Designing a minibinder for an Arcanobacterium YlxR domain protein

The target is a YlxR domain-containing protein from Arcanobacterium, and the sequence used here may be just one domain of it. The binding site spans helices, strands and loops, mixing aromatic and aliphatic side chains with polar and charged ones.

Target sequence: MHVSEADRLDRIMIRTCVGCKGKAHRNELVRVVVSEDGSVKPDPYASAHGRGAWVHPKPECVSRAIKSSQFARAFRRPVASVDAVEEYVSDFVRSVRSTC

The starting design is a helical minibinder of 83 residues: HLTQQQKRRFRRQLQRRNQRFVRALRRFRRQPSQQHRQEVQEAARDLRRYIRRVIRIAKRNGDKQLSTQAQLKLFQLRRLMQQ

A model of the two together, with the target as the first chain:
Amino acid sequence: MHVSEADRLDRIMIRTCVGCKGKAHRNELVRVVVSEDGSVKPDPYASAHGRGAWVHPKPECVSRAIKSSQFARAFRRPVASVDAVEEYVSDFVRSVRSTC
Amino acid sequence: HLTQQQKRRFRRQLQRRNQRFVRALRRFRRQPSQQHRQEVQEAARDLRRYIRRVIRIAKRNGDKQLSTQAQLKLFQLRRLMQQ
């Protein structure tokens, strides 16, 4: 049973969306982190220290994660705000529609 | 139609150019200078050019996943460069 080098590298890049629980390559997802004040923020460079979570840039995935407390679960702490992530995803969706 | 191997190549090339940009941006943040600013601008220009090529190819081939990946990267880059 052999796994190709390409397949192994792909699995290393796979993350689970905290909203829909689907697996995707991390390039399809937005990394988010939590600040000490409990604010969840987008980390578009995937460079912030600490535990991160991943979510599709879709309003429905962000909404599901909020309703099911999945950000708090992923960070293992309460979260105070997700407004920055909601705004980021809303702006992205608007940008895709305007470039059509 | 794009094969999985072709899509992996596009993703890898996007990642490499994004990493080059991030490293240049980190150098500029640590020590702002005209040289480091130019390095950021050059890396950003190269990354943007490649992203637009990937978007064009993905749309021509009807590959919505690859198109979304590239559009997300372009959105991220634009927000950074707007300051």

Every structure and outcome here comes from computer modelling, and none from a laboratory measurement. Each round makes one or more substitutions in the binder and compares the result with the baseline, the best design up to that point.

1. What does F75Y, in helix 3, do to the starting design? Prediction: It is harmful. The binder's F75 lies against the target's Y88, D91, F92 and S95. Tyrosine keeps these neighbours and adds a hydrogen bond to D91, but the binder's R79 stops packing against the target's Y88. The new bond may not repay the cost of fitting a hydroxyl into this partly aromatic patch. F75 stays.

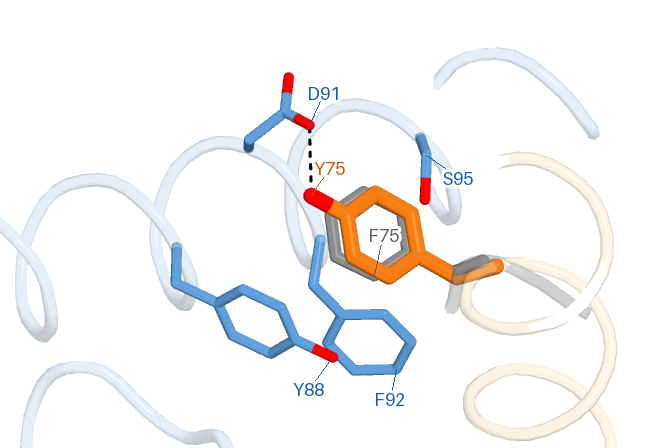
F75Y beside the target's Y88, D91, F92 and S95, with the old side chain in gray, the new one in orange and target residues in blue. Each close-up shows one of several predicted models, with close polar atoms joined by dashes; the text follows the consensus of the predictions, so the two can differ.

2. How does R79W, one turn further along, fare? Prediction: This substitution is helpful. Arginine touches the target's Y88 and forms a salt bridge with D91. Tryptophan gives up the bridge, keeps Y88 and reaches the target's P42 and P44. A broad ring suits proline and tyrosine surfaces, which probably outweighs the lost charge pair. Elsewhere, the binder's Q65 and K73 gain hydrogen bonds to the target's E28 and N27, respectively. R79W enters the baseline.

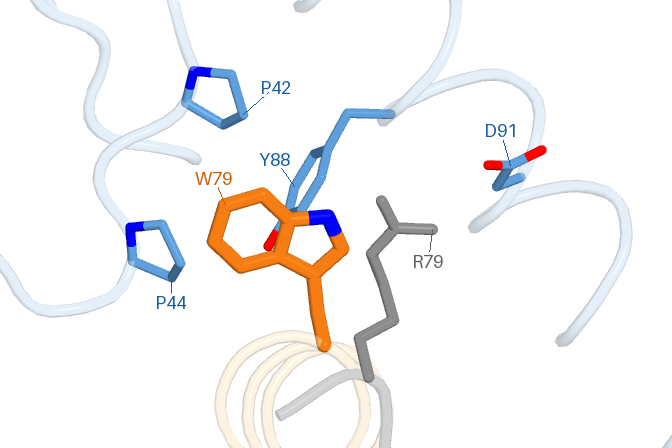
R79W with the target's P42, P44, Y88 and D91.

3. Does V22I in helix 1 make a difference? Prediction: The change is harmless, with no clear gain. Both side chains rest on the target's Y45, although a backbone hydrogen bond to it disappears with isoleucine. The ring seems to accept either branched, nonpolar partner. The baseline keeps V22.

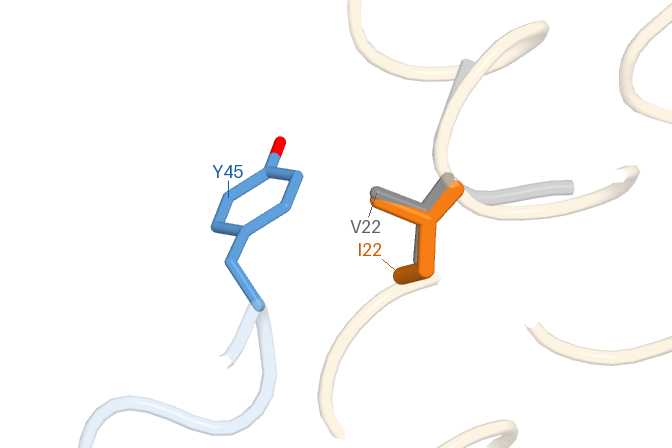
V22I next to the target's Y45.

4. What follows from shortening an amide side chain in helix 3 with Q71N? Prediction: This is harmless, leaving the design about level. Asparagine touches the target's V96 just as glutamine does, so the extra length appears unnecessary here. The binder's R11 and L72 pick up contacts with the target's H25 and L29, to no evident benefit. Q71 is retained.

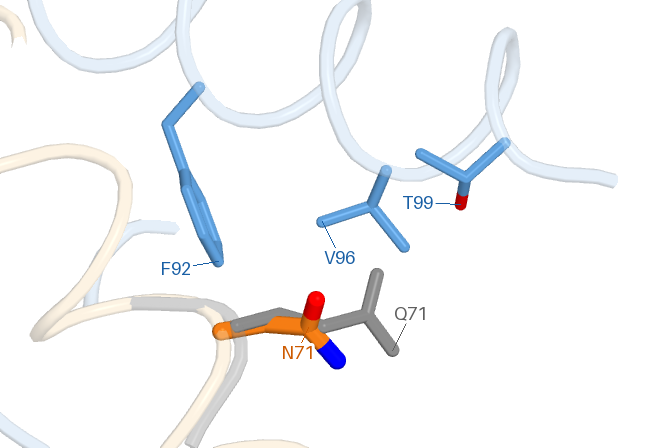
Q71N near the target's F92, V96 and T99.

5. And R26L, in helix 1? Prediction: Another harmless substitution. Leucine takes over arginine's packing against the target's Y45, while a backbone hydrogen bond to that residue is lost. The contact may depend more on the hydrocarbon part of the side chain than on its charge. The baseline is unchanged.

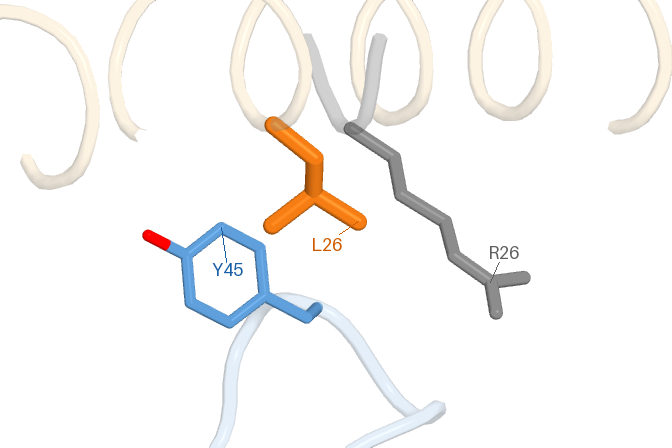
R26L next to the target's Y45.

6. What happens with T68F/L72M, both in helix 3? Prediction: Together they are harmful. Where threonine only grazes the target's F92, phenylalanine packs against it and E28. Methionine keeps leucine's contacts with the target's E28, P57 and F92 but misses V30, and the binder's Q71 and K73 slip off the target's V96 and N27. Added bulk or a poorer fit at 72 could be responsible, and the pair is dropped.

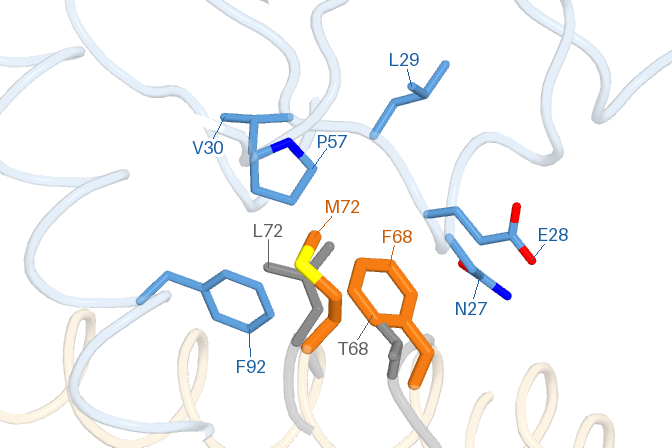
T68F/L72M among the target's N27, E28, L29, V30, P57 and F92.

7. How does the design respond to a charge reversal in helix 1, R11E? Prediction: The reversal is helpful. In the baseline, arginine hardly reaches the target's N27. Glutamate packs against the target's H25, and a backbone hydrogen bond forms with N27. The binder's Q69 also bonds to N27, and its L72 meets the target's L29. Glutamate may suit the histidine better, letting both helices settle against this stretch. R11E is carried forward.

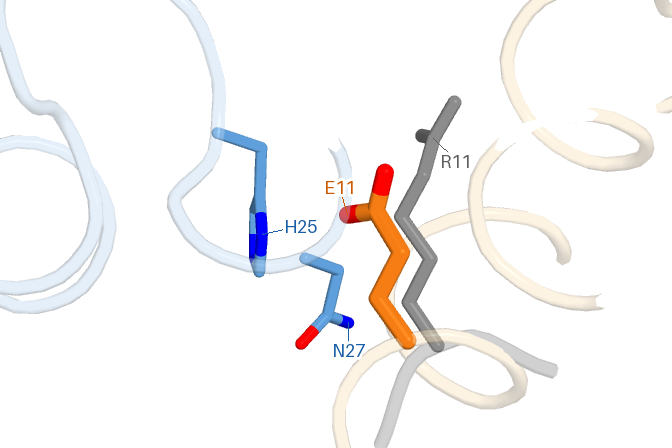
R11E with the target's H25 and N27.

8. What comes of Q69W/F75Y in helix 3? Prediction: The combination is very harmful. Tryptophan still touches the target's N27, now bonding to its backbone, but loses glutamine's contact with E28. Tyrosine bonds to the backbone of the target's Y88. The binder's E11 loses its bond to N27, and its L72 leaves the target's E28 and L29. F75Y is already unfavorable alone in round 1, and a bulky ring at 69 may add to the damage. Neither is kept.

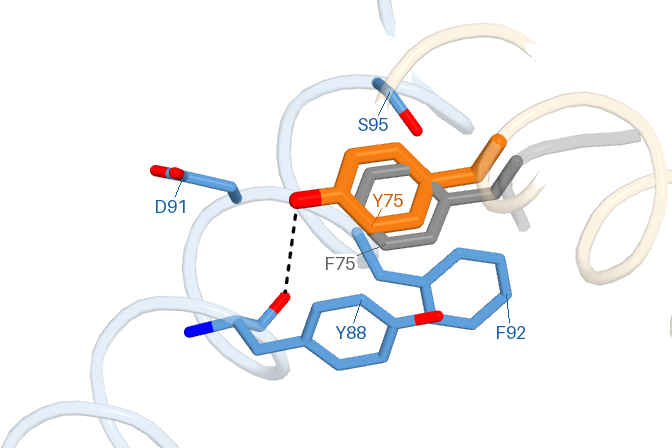
F75Y, one of this round's substitutions, with the target's Y88, D91, F92 and S95.

9. Where does R26Q/W79Y leave the design? Prediction: The pair is harmful. Glutamine comes away from the target's Y45 and only brushes S47. Tyrosine retains tryptophan's contacts with the target's P44 and Y88, though with a smaller ring. Either change could reduce the nonpolar surface buried, and this round cannot separate them. The baseline stands.

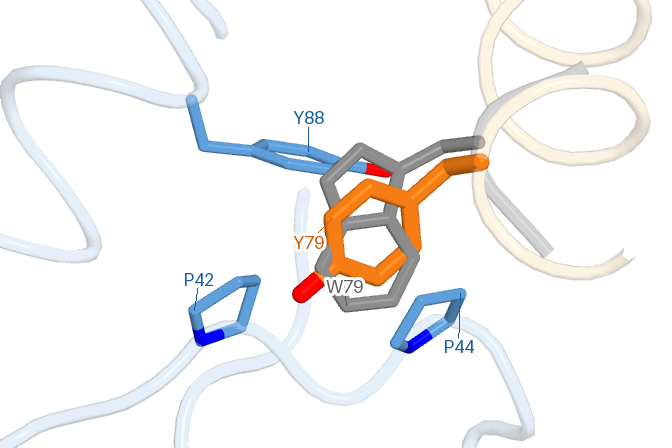
W79Y, one of this round's substitutions, with the target's P42, P44 and Y88.

10. Does swapping isomers with L14I in helix 1 matter? Prediction: Yes, it is harmful. Leucine just skims the target's N27, and isoleucine makes no lasting contact. Although the binder's R26 gains a hydrogen bond to the target's S47, its E11 and Q69 both lose theirs to N27. Branching close to the backbone may disturb how the helix sits. L14 remains.

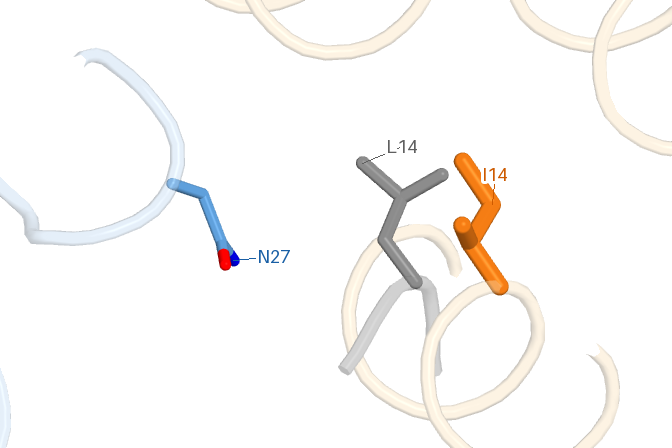
L14I near the target's N27.

11. What is the effect of trimming a side chain with R26A? Prediction: The effect is harmful. Alanine no longer reaches the target's Y45. Farther off, the binder's E11 and Q69 lose their bonds to the target's N27, and its L72 loses the target's L29. With leucine tolerated and glutamine part of an unfavorable pair, position 26 appears to need enough hydrocarbon to cover Y45. Alanine is set aside.

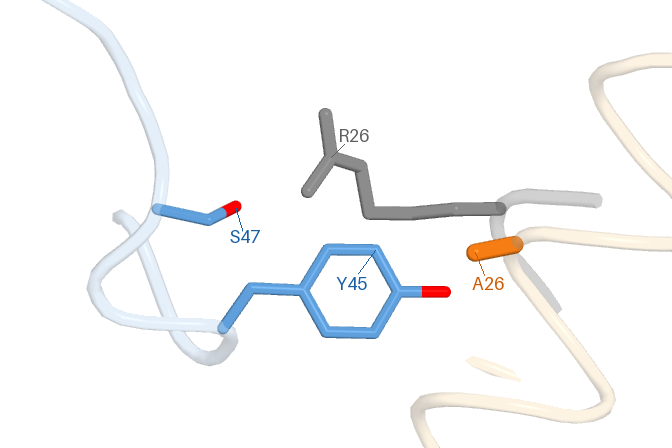
R26A with the target's Y45 and S47.

12. How do Q69N/Q71N perform together? Prediction: They are very harmful. In the baseline, the binder's Q69 engages the target's N27 and E28, and its Q71 touches the target's V96. The variant cannot be placed reliably on the target, so its contacts are unknown. Since Q71N is harmless on an earlier baseline, suspicion falls on the shorter reach at 69, though that change is not tested alone. Both glutamines stay.

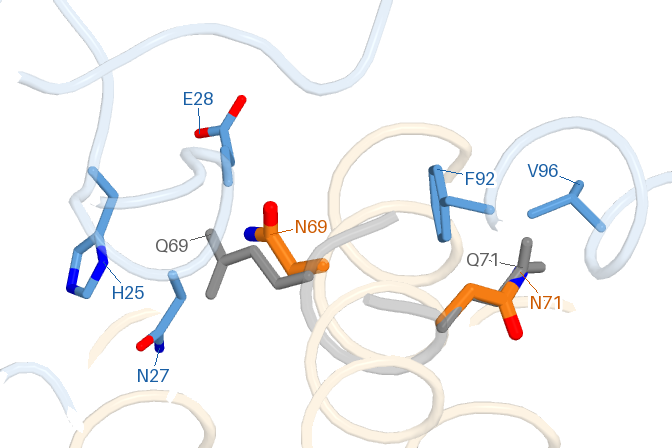
Q69N/Q71N laid onto the earlier design's pose, with the target's H25, N27, E28, F92 and V96.

13. What about L72H, in helix 3? Prediction: This substitution is very harmful. Leucine nestles among the target's E28, L29, V30, P57 and F92. Histidine loses E28 and L29 while gaining a hydrogen bond to the target's Y88. The binder also rearranges around the target's Y45, and its E11 loses the bond to the target's N27. A polar ring is probably a poor match for this largely hydrophobic pocket. L72 is kept.

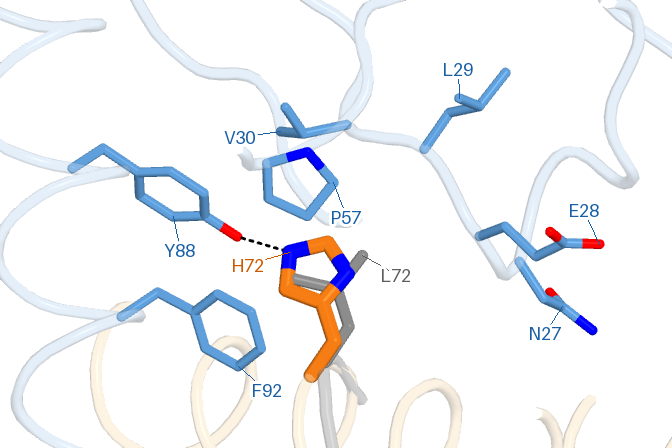
L72H among the target's N27, E28, L29, V30, P57, Y88 and F92.

14. What does R8W do near the start of helix 1? Prediction: It is harmful. Arginine's salt bridge with the target's D10 gives way to tryptophan packing on A6, and the binder's E11 and Q69 lose their bonds to the target's N27. This acidic part of the target seems better served by a positive charge than by a large ring. R8 stays.

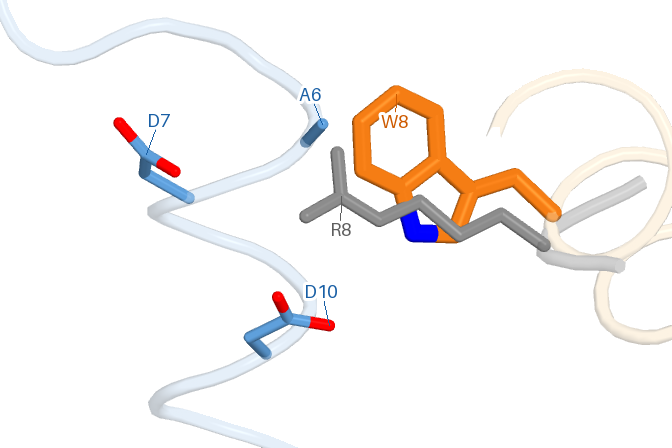
R8W with the target's A6, D7 and D10.

15. What happens when V22I/R26L are made together? Prediction: The pair is helpful. Both positions pack against the target's Y45 before and after, and the binder's Q69 gains a contact with the target's H25. Two sizeable aliphatic side chains may cover the tyrosine more snugly, but the contacts alone do not explain the gain. Each is neutral by itself before R11E, so the benefit could depend on the pairing or on that background. Both join the baseline.

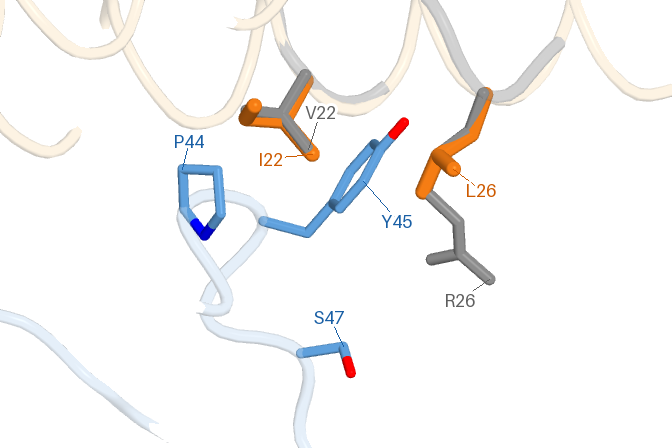
V22I/R26L with the target's P44, Y45 and S47.

16. How does K73N/R78H in helix 3 turn out? Prediction: It is harmful. Lysine packs against the target's N27, whereas asparagine hydrogen-bonds to Y45. Neither residue at 78 keeps steady contact with the target. The binder's N18 and F21 gain contacts with Y45, but its L26 loses that ring and its E11 leaves the target's H25 and N27. The binder appears to shift unfavorably, though neither substitution can be singled out. Both are discarded.

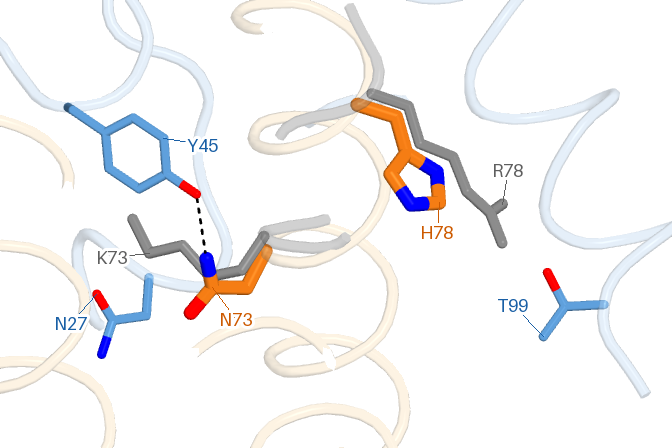
K73N/R78H with the target's N27, Y45 and T99.

17. What does an aromatic ring bring in E11Y? Prediction: The substitution is very harmful. Tyrosine holds none of glutamate's contacts with the target's H25 and N27. The binder's Q69 loses its H25 contact and N27 bond, bonding to the target's E28 instead, and its L72 leaves the target's L29. As with arginine, a larger side chain at 11 seems to fit this polar stretch less well. E11 is retained.

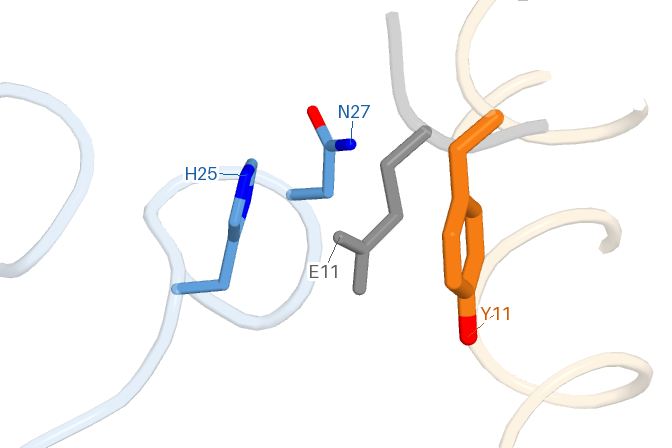
E11Y with the target's H25 and N27.

The best design overall is that of round 15, carrying R11E/V22I/R26L/R79W. It is predicted to be a large improvement on the start, with a confidently modelled interface.

Final sequence: HLTQQQKRRFERQLQRRNQRFIRALLRFRRQPSQQHRQEVQEAARDLRRYIRRVIRIAKRNGDKQLSTQAQLKLFQLRWLMQQ

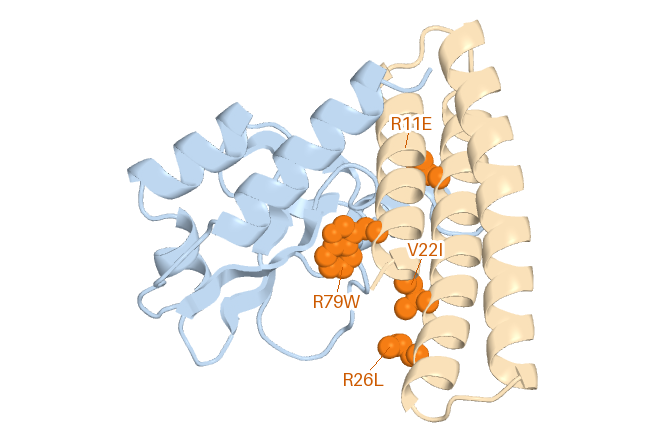
The whole final complex, with the target in pale blue, the binder in pale orange and side chains that differ from the start as orange spheres.

What does this target want from a binder? The predictions favor a nonpolar face on helix 3: leucine at 72 for the pocket around the target's V30, P57 and F92, phenylalanine at 75 against its Y88 and F92, and tryptophan at 79 against its P44 and Y88. On helix 1, they favor isoleucine at 22 together with leucine at 26 over the target's Y45.

The polar parts of the site call for different chemistry. The models prefer arginine at binder position 8 for the target's D10, and glutamate at 11 with glutamine at 69 for its H25 and N27. Hydrogen bonds to N27 vanish in many of the poorer variants, even when the substitution lies some way off.

The predictions argue against large aromatics at binder positions 8 and 11, isoleucine at 14, alanine at 26, histidine at 72 and tyrosine at 75. Replacing the binder's Q69 or K73 also looks risky, although that evidence comes only from paired substitutions. At 72 and 75, a new hydrogen bond does not make a polar side chain preferable to the nonpolar one it replaces.